Mutations in an antibody Fv designed against UPF0237 protein CME06_16130

The starting design is an antibody Fv modelled with its heavy-chain loops across an acidic helix of the target and its light-chain CDR-L1 on the neighbouring strands. The target is UPF0237 protein CME06_16130 from the FCB group, or possibly one domain of it.

Starting design: VH: EVQLQESGPGLVQPSQSLSITCTVSGFILSLSRIHWVRQSPGKGLEWLGVINYQGITYYNAAFISRLSISKDNSKSQVFFKMNSLQTNDTAIYFCVRIILASPANHYWGQGTLVTVSA VL: DVLMTQTPLSLPVSLGDQASISCRSSQTLLQIFLDAQLEWYLQKPGQSPKLLIYKASNRVSGVPDRFSGSGSGTDFTLKISRVEAADLGVYYCFQLRYSPSTFGGGTKLEIK

Target: MSHRVIITALGRNAPGIASGVTGALADVGADILDMSQTLLGDFFTMIIVADLSTATIDFGMVQEHLADRGVELGVRIVAQHEDVFRYMHRI

Predicted structure:
């Protein structure tokens, strides 16, 4: 079973968003494997691949913490297991 | 079960300090934000401040000169201190767990009445 | 600071009436990609405030469907379609978009 998750962050760009998103992953002990950030005009976009095998809390609590931190930063943060994306491609 | 319980002095004399302890259970304090709110007859509900999961505090500007919030994650306790109390500081003080992403999961303490009188 | 203005301050009703409470913010609560951080609370005497509506329009589980929240930006409304005795008390709006977070002044729903 994959411990990998895909995190997407989307919102109006402001100082400190990237560090806030990556800091939220560090808070829960997740390991960042890869990330890509793009600024589209005034909008911030980011995709992160993370490994939760070292996480200190379960996936549901990780999702809640990330989403909650996202609201604080003014961005929508969503986490999904990598398997969800792999399953959709196989059909 | 999520619980928050305030413990305060009840009666305080003017110009003295107020200390309230919020003891929490049923959630991870180190990954939570705890807000402080008071309710007085003259002003209804007033937001006083917050301590986030990292221990960073933000205060209502009207109180910032005399308010201090701190916590001890290992004891599951949040501490509220307000100096230089006056009679208009008489209120019920609440600690509140607020989850911005999932507001249906907000939890309020029962509140503790603090009376400031000579 | 964001000022939250509630009207009316006192709302006398008869049981079975519709009630409508307004909340206006001094700054927009609209956020791109996120719901408005506007909440409605009911407080009954001797009790802690109870959350009724979150993100402007979502009822908390267990809140009757006679309660409805609406509005966006700066203007928000709470409606109660048929007031019952259990609905009496003080209603507060609360914004959480800006720090400091701020409450409205309250609206007392009471029997005529």
């Amino acid at each position: 079973m994959s411990h990998r998750v895909i995190i997407t962050a989307l919102g109006r760009n402001a100082p400190g968003i990237a560090s806030g998103v990556t800091g939220a992953l560090a808070d829960v002990g997740a390991d960042i494997l890869d990330m890509s950030q793009t600024l589209l005009g005034d909008f911030f976009t980011m995709i992160i691949v993370a490994d939760l095998s070292t996480a200190t809390i379960d996936f549901g609590m990780v999702q809640e913490h990330l989403a909650d931190r996202g609201v604080e930063l003014g961005v929508r943060i969503v986490a999904q297991h990598e398997d969800v994306f792999r399953y959709m491609h196989r059909i | 079960e999520v619980q928050l319980q305030e413990s305060g002095p009840g009666l305080v004399q003017p110009s003295q300090s107020l200390s309230i302890t919020c003891t929490v259970s049923g959630f991870i304090l180190s990954l939570s934000r705890i807000h402080w709110v008071r309710q007085s007859p003259g002003k209804g509900l007033e937001w006083l401040g917050v301590i986030n999961y990292q221990g960073i505090t933000y205060y209502n500007a009207a109180f910032i000169s005399r308010l201090s919030i701190s916590k001890d994650n290992s004891k599951s306790q949040v501490f509220f201190k307000m100096n230089s109390l006056q009679t208009n500081d008489t209120a019920i003080y609440f600690c509140v767990r607020i989850i911005l992403a999932s507001p249906a999961n907000h939890y309020w303490g029962q509140g503790t009445l603090v009376t400031v009188s000579a | 600071d964001v000022l939250m203005t509630q009207t009316p301050l006192s709302l006398p009703v008869s049981l079975g009436d519709q009630a409508s409470i307004s909340c206006r913010s001094s700054q927009t609560l609209l956020q791109i990609f996120l719901d408005a951080q506007l909440e409605w609370y009911l407080q009954k005497p001797g009790q802690s405030p109870k959350l009724l509506i979150y993100k402007a329009s979502n009822r908390v589980s267990g809140v009757p469907d006679r309660f409805s929240g609406s509005g966006s930006g700066t203007d928000f409304t709470l409606k109660i379609s048929r007031v019952e005795a259990a609905d009496l008390g003080v209603y507060y709006c609360f914004q959480l978009r800006y720090s400091p977070s701020t409450f409205g002044g309250g609206t007392k729903l009471e029997i005529k």

All structures here are predicted, and the effect of each mutation is inferred from a model's assessment of the interface, not measured. Binder residues carry the prefix H: or L: for the heavy or light chain, and target residues have none. Numbering is sequential along each chain.

At the outset, H:Arg33, H:Tyr53 and CDR-H3 meet the helix between Glu64 and Glu72, while CDR-L1 lays hydrophobic side chains against Leu10, Phe43 and Val71. Each mutant is compared with its parent, the best design so far.

The first mutant changes H:Tyr53 to Arg, H:Arg97 to Ile and L:Gln31 to Asn. The tyrosine rests against Asp27, His65 and Arg69 and hydrogen-bonds to Arg69, while H:Arg97 grazes Glu64 and L:Gln31 grazes Gly74. The mutant ranks far lower. The model cannot place it reliably, so there are no contacts to show which mutation is responsible.

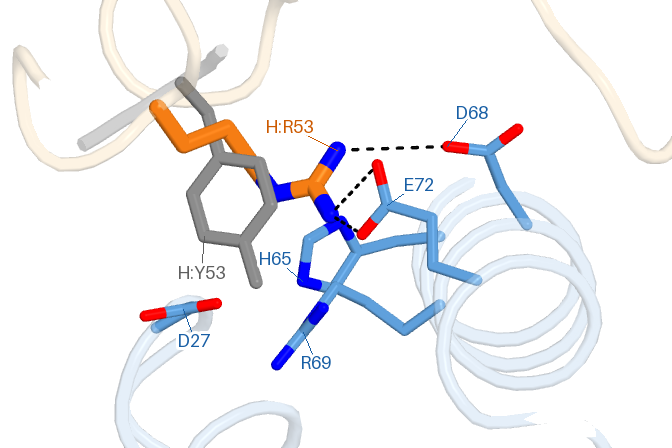
H:Tyr53 to Arg, with the old side chain gray, the new one orange, and target residues including Asp27, His65 and Arg69 blue. These views use one predicted model apiece and draw its polar contacts as dashes; the text goes by what most predictions agree on, which may be fewer bonds.

H:Ile99 to Ser replaces a CDR-H3 side chain lying against Glu64 and Asp68. The modelled interface improves, and this mutant becomes the parent. Serine hydrogen-bonds to both acids, which probably favor its hydroxyl over a hydrocarbon that screens them from water and offers no polar partner.

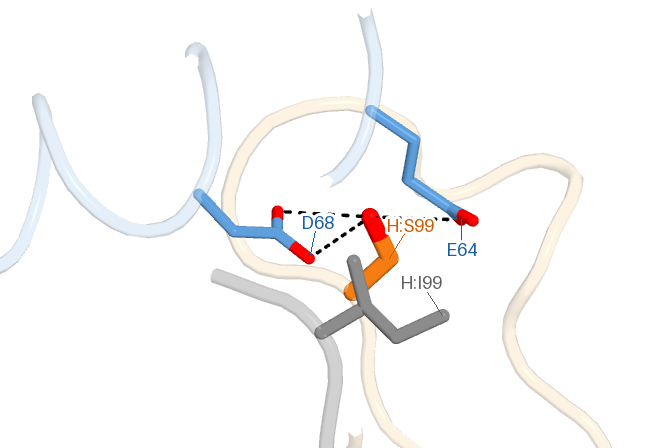
H:Ile99 to Ser, beside target Glu64 and Asp68.

H:Leu31 to Lys, H:Ser99 to Lys and H:Leu100 to Arg come together. In the parent, H:Leu31 touches Ile57 and His65, H:Ser99 bonds to the two acids, and H:Leu100 touches Val71 while its backbone bonds to Asp68. The result is a large predicted loss, with no dependable binding geometry. Positive charges might seem to suit an acidic helix, but these long side chains may not fit so close to it.

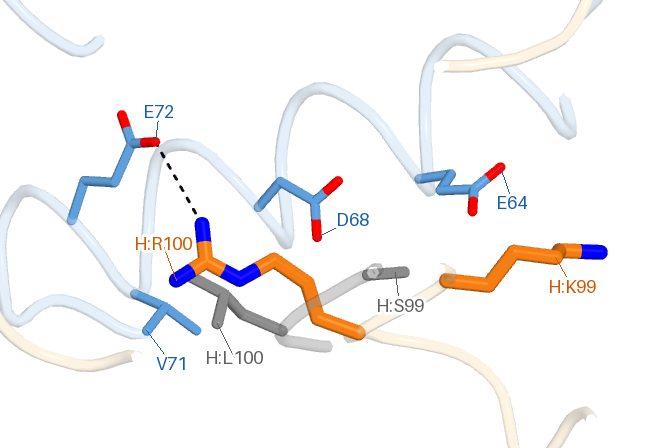
H:Leu100 to Arg and H:Ser99 to Lys, with target Glu64, Asp68, Val71 and Glu72.

H:Arg33 to Ser alters the CDR-H1 residue that forms salt bridges with Asp68 and Glu72. This mutant is expected to be a weaker binder. Serine only brushes Arg69 and Glu72, and presumably lacks both the reach and the charge to hold the acidic pair.

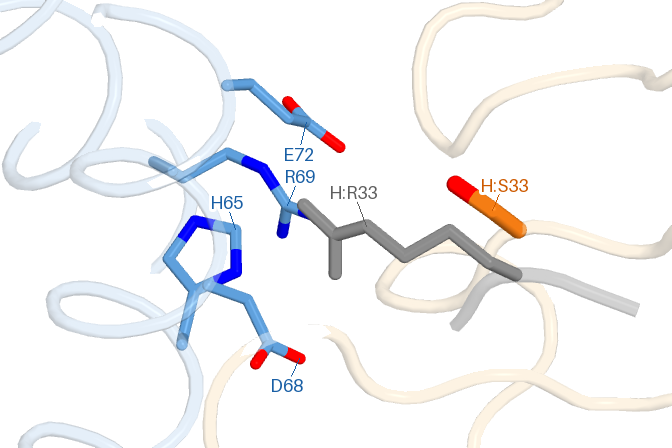
H:Arg33 to Ser, with target Asp68, Arg69 and Glu72.

Another mutant combines H:Arg97 to Gln, H:Leu100 to Ile and H:Asn105 to Asp, all in CDR-H3. In the parent, Glu64 takes a salt bridge from H:Arg97 and a hydrogen bond from H:Asn105, and H:Leu100 meets Asp68 and Val71. By the model, the mutant is much less likely to bind, and its position on the target is uncertain. Removing a positive charge and adding a negative one beside Glu64 is a plausible cause, though the branched isoleucine could also disturb the loop.

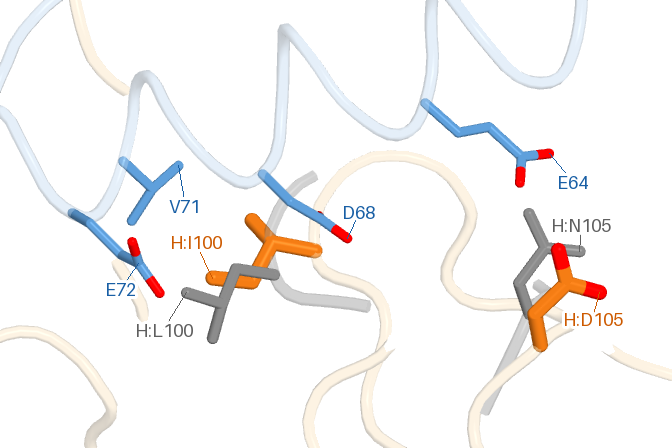
H:Leu100 to Ile and H:Asn105 to Asp, with target Glu64, Asp68 and Val71.

H:Tyr53 to Lys is tried with L:Ile32 to Leu and L:Leu34 to Trp. The tyrosine here hydrogen-bonds to Asp27 and Arg69, L:Ile32 touches Phe43, and L:Leu34 lies on Val71 and the stretch from Gly74 to Arg76. The modelled interface deteriorates sharply. The lysine bonds to His65 and pairs with Asp68, the leucine reaches Gly11, Arg12 and Phe43, and the tryptophan covers Val71, Val75 and Arg76. Elsewhere, however, H:Arg97 loses its salt bridge to Glu64 and L:Phe33 leaves Phe43, suggesting that the new contacts come at the expense of the overall fit.

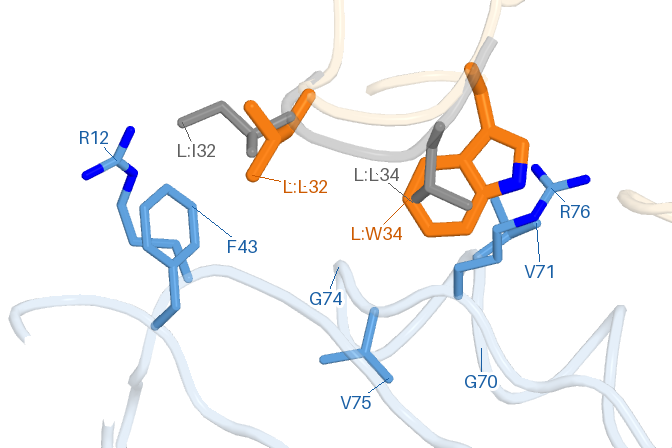
L:Leu34 to Trp and L:Ile32 to Leu, with target Arg12, Phe43, Val71 and Arg76.

Within CDR-L1, one mutant takes L:Ile32 to Glu, L:Leu34 to Val and L:Ala36 to Val. The isoleucine sits on Phe43, the leucine spans Val71 and Gly74 to Arg76, and the alanine has no lasting contact. This is a predicted gain, and all three mutations are carried forward. The glutamate forms a salt bridge with Arg12, L:Val34 keeps Val71, Gly74 and Val75, and L:Val36 stays off the target. L:Phe33 also gains contact with Arg12 and H:Ile28 with Met61, although H:Arg33 now lies near the like charge of Arg69. The new charge pair is an appealing explanation, but it is not tested alone.

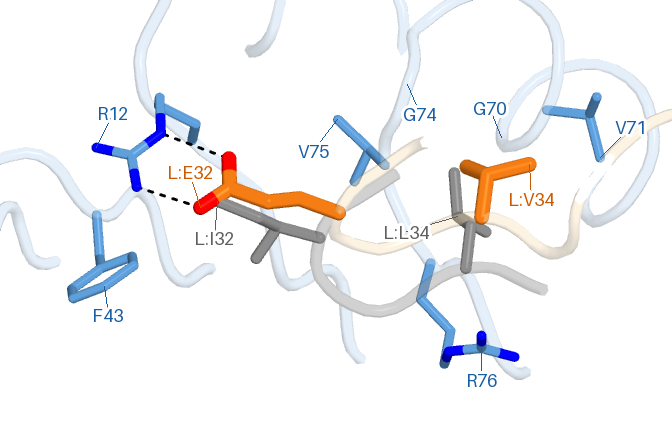
L:Leu34 to Val and L:Ile32 to Glu, with target Arg12, Phe43, Val71 and Gly74.

H:Arg33 to Gly removes the side chain that bridges Asp68 and Glu72. The mutant ranks lower than its parent. Glycine makes no stable contact, H:Ile28 loses Met61, and H:Tyr53 loses its packing against Asp27 and its bond to Arg69. Taken with the serine result, this suggests that the arginine anchors the surrounding heavy-chain loops on the helix.

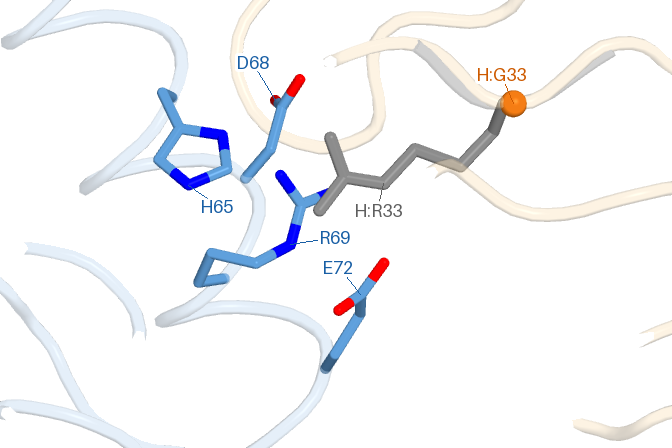
H:Arg33 to Gly, with target His65, Asp68, Arg69 and Glu72.

Next come H:Tyr53 to His, H:Ala101 to Ser and H:His106 to Asn. The tyrosine contacts Asp27, His65 and Arg69, the alanine lies against Ala67 and Asp68 with a backbone bond to the latter, and H:His106 is off the interface. The model rates this mutant more likely to bind, so it becomes the parent. H:His53 keeps the bond to Asp27 and still rests on His65 and Arg69, H:Ser101 adds a side-chain bond to Asp68, and H:Asn106 makes no regular contact. H:Leu31 also picks up Ile57, and H:Arg33 bonds to His65. Either the added hydroxyl or the smaller ring could help seat the loops, but the three mutations cannot be separated.

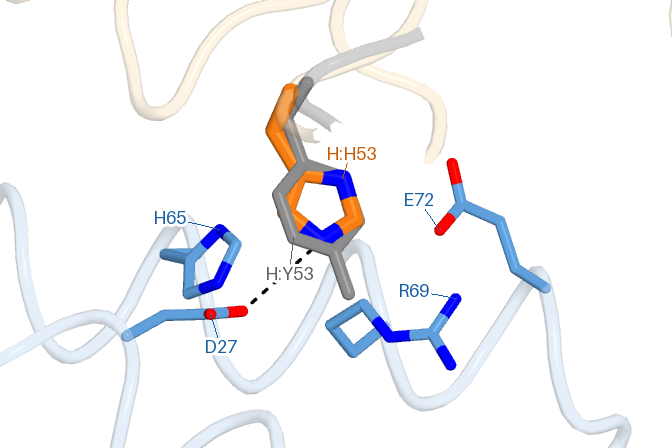
H:Tyr53 to His, with target Asp27, His65 and Arg69.

H:Leu100 to Lys changes a residue that touches Val71 and bonds to Asp68 through its backbone. The ranking is essentially unchanged, and the parent stays. Lysine keeps both contacts, probably because its methylene chain can stand in for leucine and the hydrogen bond needs only the main chain.

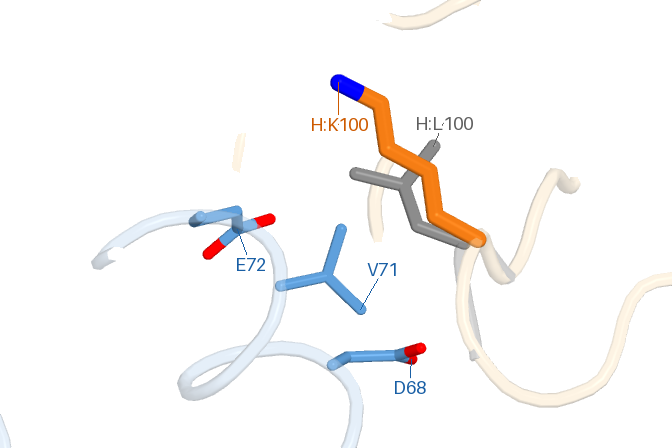
H:Leu100 to Lys, with target Asp68, Val71 and Glu72.

H:Leu100 to Lys then appears with H:Ser102 to Asn and L:Tyr98 to His. The leucine meets Asp68 and Val71, the serine touches Glu64, and the CDR-L3 tyrosine has no persistent partner. There is no clear predicted gain or loss, and none of these is kept. The lysine behaves as before and L:His98 stays free. H:Asn102 gains a hydrogen bond to Glu64 while H:Ser99 loses its own, which may amount to an even trade.

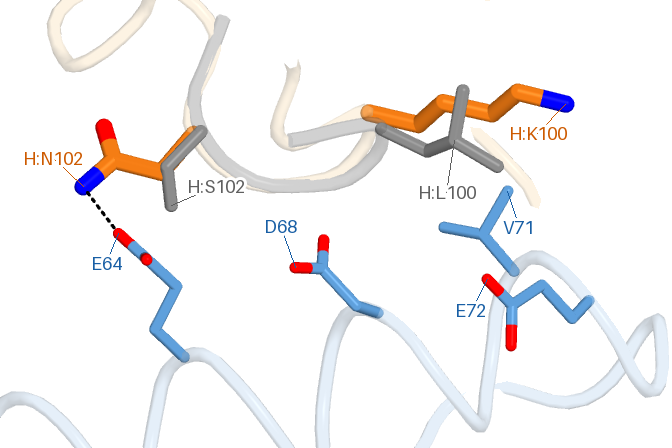
H:Leu100 to Lys and H:Ser102 to Asn, with target Glu64, Asp68 and Val71.

L:Gln31 to Asn shortens a CDR-L1 residue that has no consistent target contact in the parent. The mutant is expected to be a much weaker binder. The asparagine just grazes Gly74 and H:Leu100 gains Glu72, but H:Leu31 loses Ile57, H:Arg33 its bond to His65, and H:Ser102 its contact with Glu64. The local contacts do not explain so large a drop, and glutamine may instead support the loop's shape. The same mutation could have contributed to the first mutant's result.

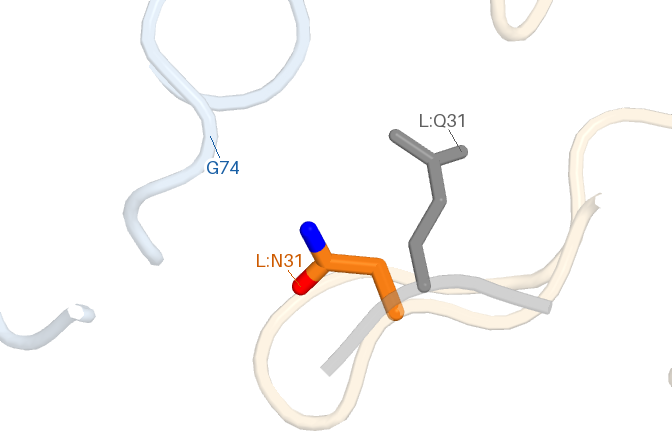
L:Gln31 to Asn, near target Gly74.

H:Tyr58 to Ser removes a CDR-H2 ring that does not engage the target. The mutant ranks about level with the parent, which is retained. Serine makes no contact either, so the position seems to matter little to the modelled interface.

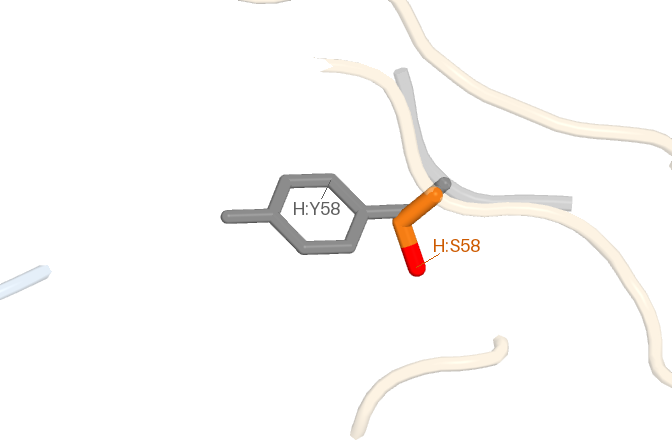
H:Tyr58 to Ser, with no target residue near enough to draw.

H:Leu31 to Thr, H:Ser101 to Ile and L:Val34 to Ile span three loops. The leucine lies among Asp27, Val28, Ile57 and His65, the serine touches Ala67 and bonds to Asp68, and the valine meets Val71 and Gly74. A large predicted loss follows, and the model finds no convincing placement. Isoleucine at H:101 cannot make the hydroxyl's bond and may crowd the helix, while threonine offers less hydrophobic surface, but any of the three could be responsible.

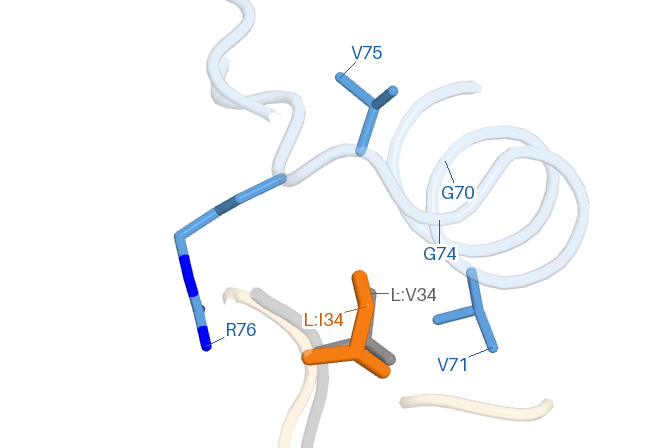
L:Val34 to Ile, with target Val71, Gly74, Val75 and Arg76.

H:Arg33 to Gln, L:Glu32 to Thr and L:Asp35 to Asn replace charged residues with neutral ones. In the parent, the arginine pairs with Asp68 and Glu72, the glutamate with Arg12, and the aspartate with Arg76. Binding becomes far less likely, by the model. Glutamine keeps a hydrogen bond to Glu72, threonine scarcely reaches Arg12, and asparagine lets go of Arg76. Heavy-chain contacts also shift, with H:Leu31 leaving Ile57 and H:Ser102 leaving Glu64. The salt bridges appear to matter as a group, although their separate shares are unknown.

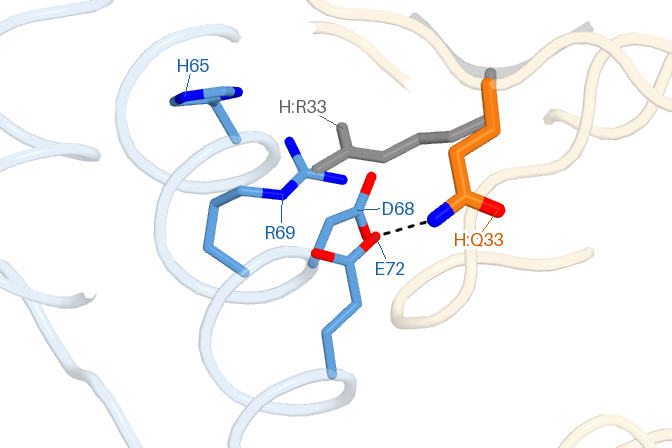
H:Arg33 to Gln, with target His65, Asp68, Arg69 and Glu72.

H:Ile56 to Ser and H:Ala104 to Glu accompany H:Leu100 to Lys. Of the old residues, only the leucine reliably meets the target, at Asp68 and Val71. The modelled interface holds about steady, and the parent is kept. Lysine again preserves those contacts, and the other two positions stay clear of the target, which probably explains their tolerance.

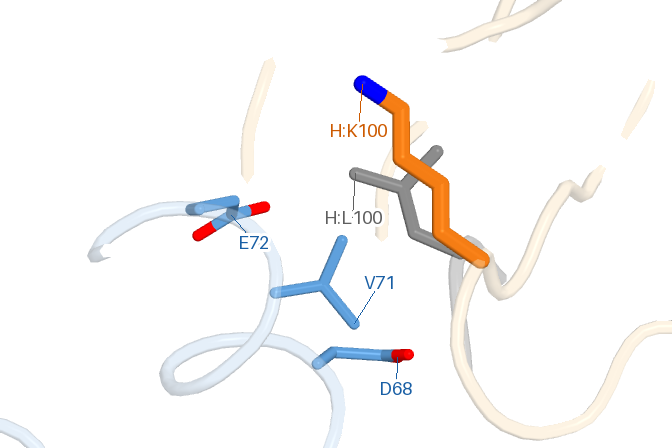
H:Leu100 to Lys, beside target Asp68, Val71 and Glu72.

The best design overall carries H:Tyr53 to His, H:Ile99 to Ser, H:Ala101 to Ser, H:His106 to Asn, L:Ile32 to Glu, L:Leu34 to Val and L:Ala36 to Val. It ranks far higher than the starting design, and its interface is predicted with confidence.

Final design: VH: EVQLQESGPGLVQPSQSLSITCTVSGFILSLSRIHWVRQSPGKGLEWLGVINHQGITYYNAAFISRLSISKDNSKSQVFFKMNSLQTNDTAIYFCVRISLSSPANNYWGQGTLVTVSA VL: DVLMTQTPLSLPVSLGDQASISCRSSQTLLQEFVDVQLEWYLQKPGQSPKLLIYKASNRVSGVPDRFSGSGSGTDFTLKISRVEAADLGVYYCFQLRYSPSTFGGGTKLEIK

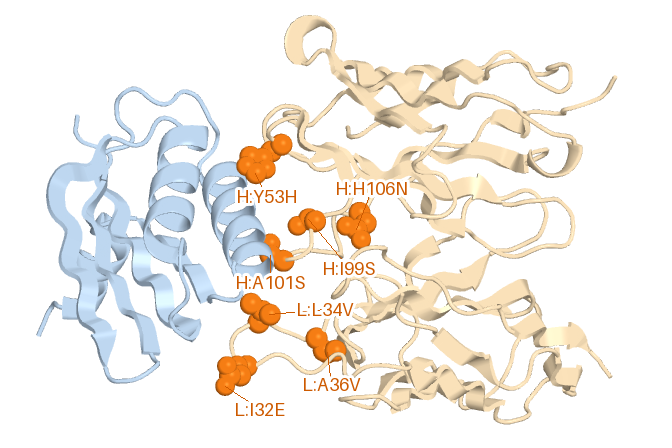
The final complex, with the target pale blue, the binder pale orange, and side chains that differ from the start as orange spheres.

Against this target, the predictions favor a binder that meets the helix's acids with well-placed charges and small hydrogen-bond donors. That means arginine at H:33 for Asp68 and Glu72, arginine at H:97 for Glu64, and serines at H:99 and H:101. Single mutations support the choices at H:33 and H:99, while the others rest on combinations. Beside the helix, the favored design answers Arg12 and Arg76 with acids at L:32 and L:35. Packing comes from H:Ile28 and H:Leu31 around Ile57, a ring at H:53 against His65 and Arg69, L:Phe33 on Leu10 and Phe43, and a compact L:Val34 on Val71. H:100 accepts leucine or lysine, and H:56, H:58 and H:104 tolerate the changes tried.

The predictions disfavor removing the arginine at H:33 and shortening L:Gln31 to Asn, despite that glutamine's lack of contacts. On the less direct evidence of combined mutations, they also disfavor neutralizing the salt bridges, placing an acid beside Glu64, swapping the H:53 ring for a long basic side chain, and adding bulk at H:99, H:101 or L:34.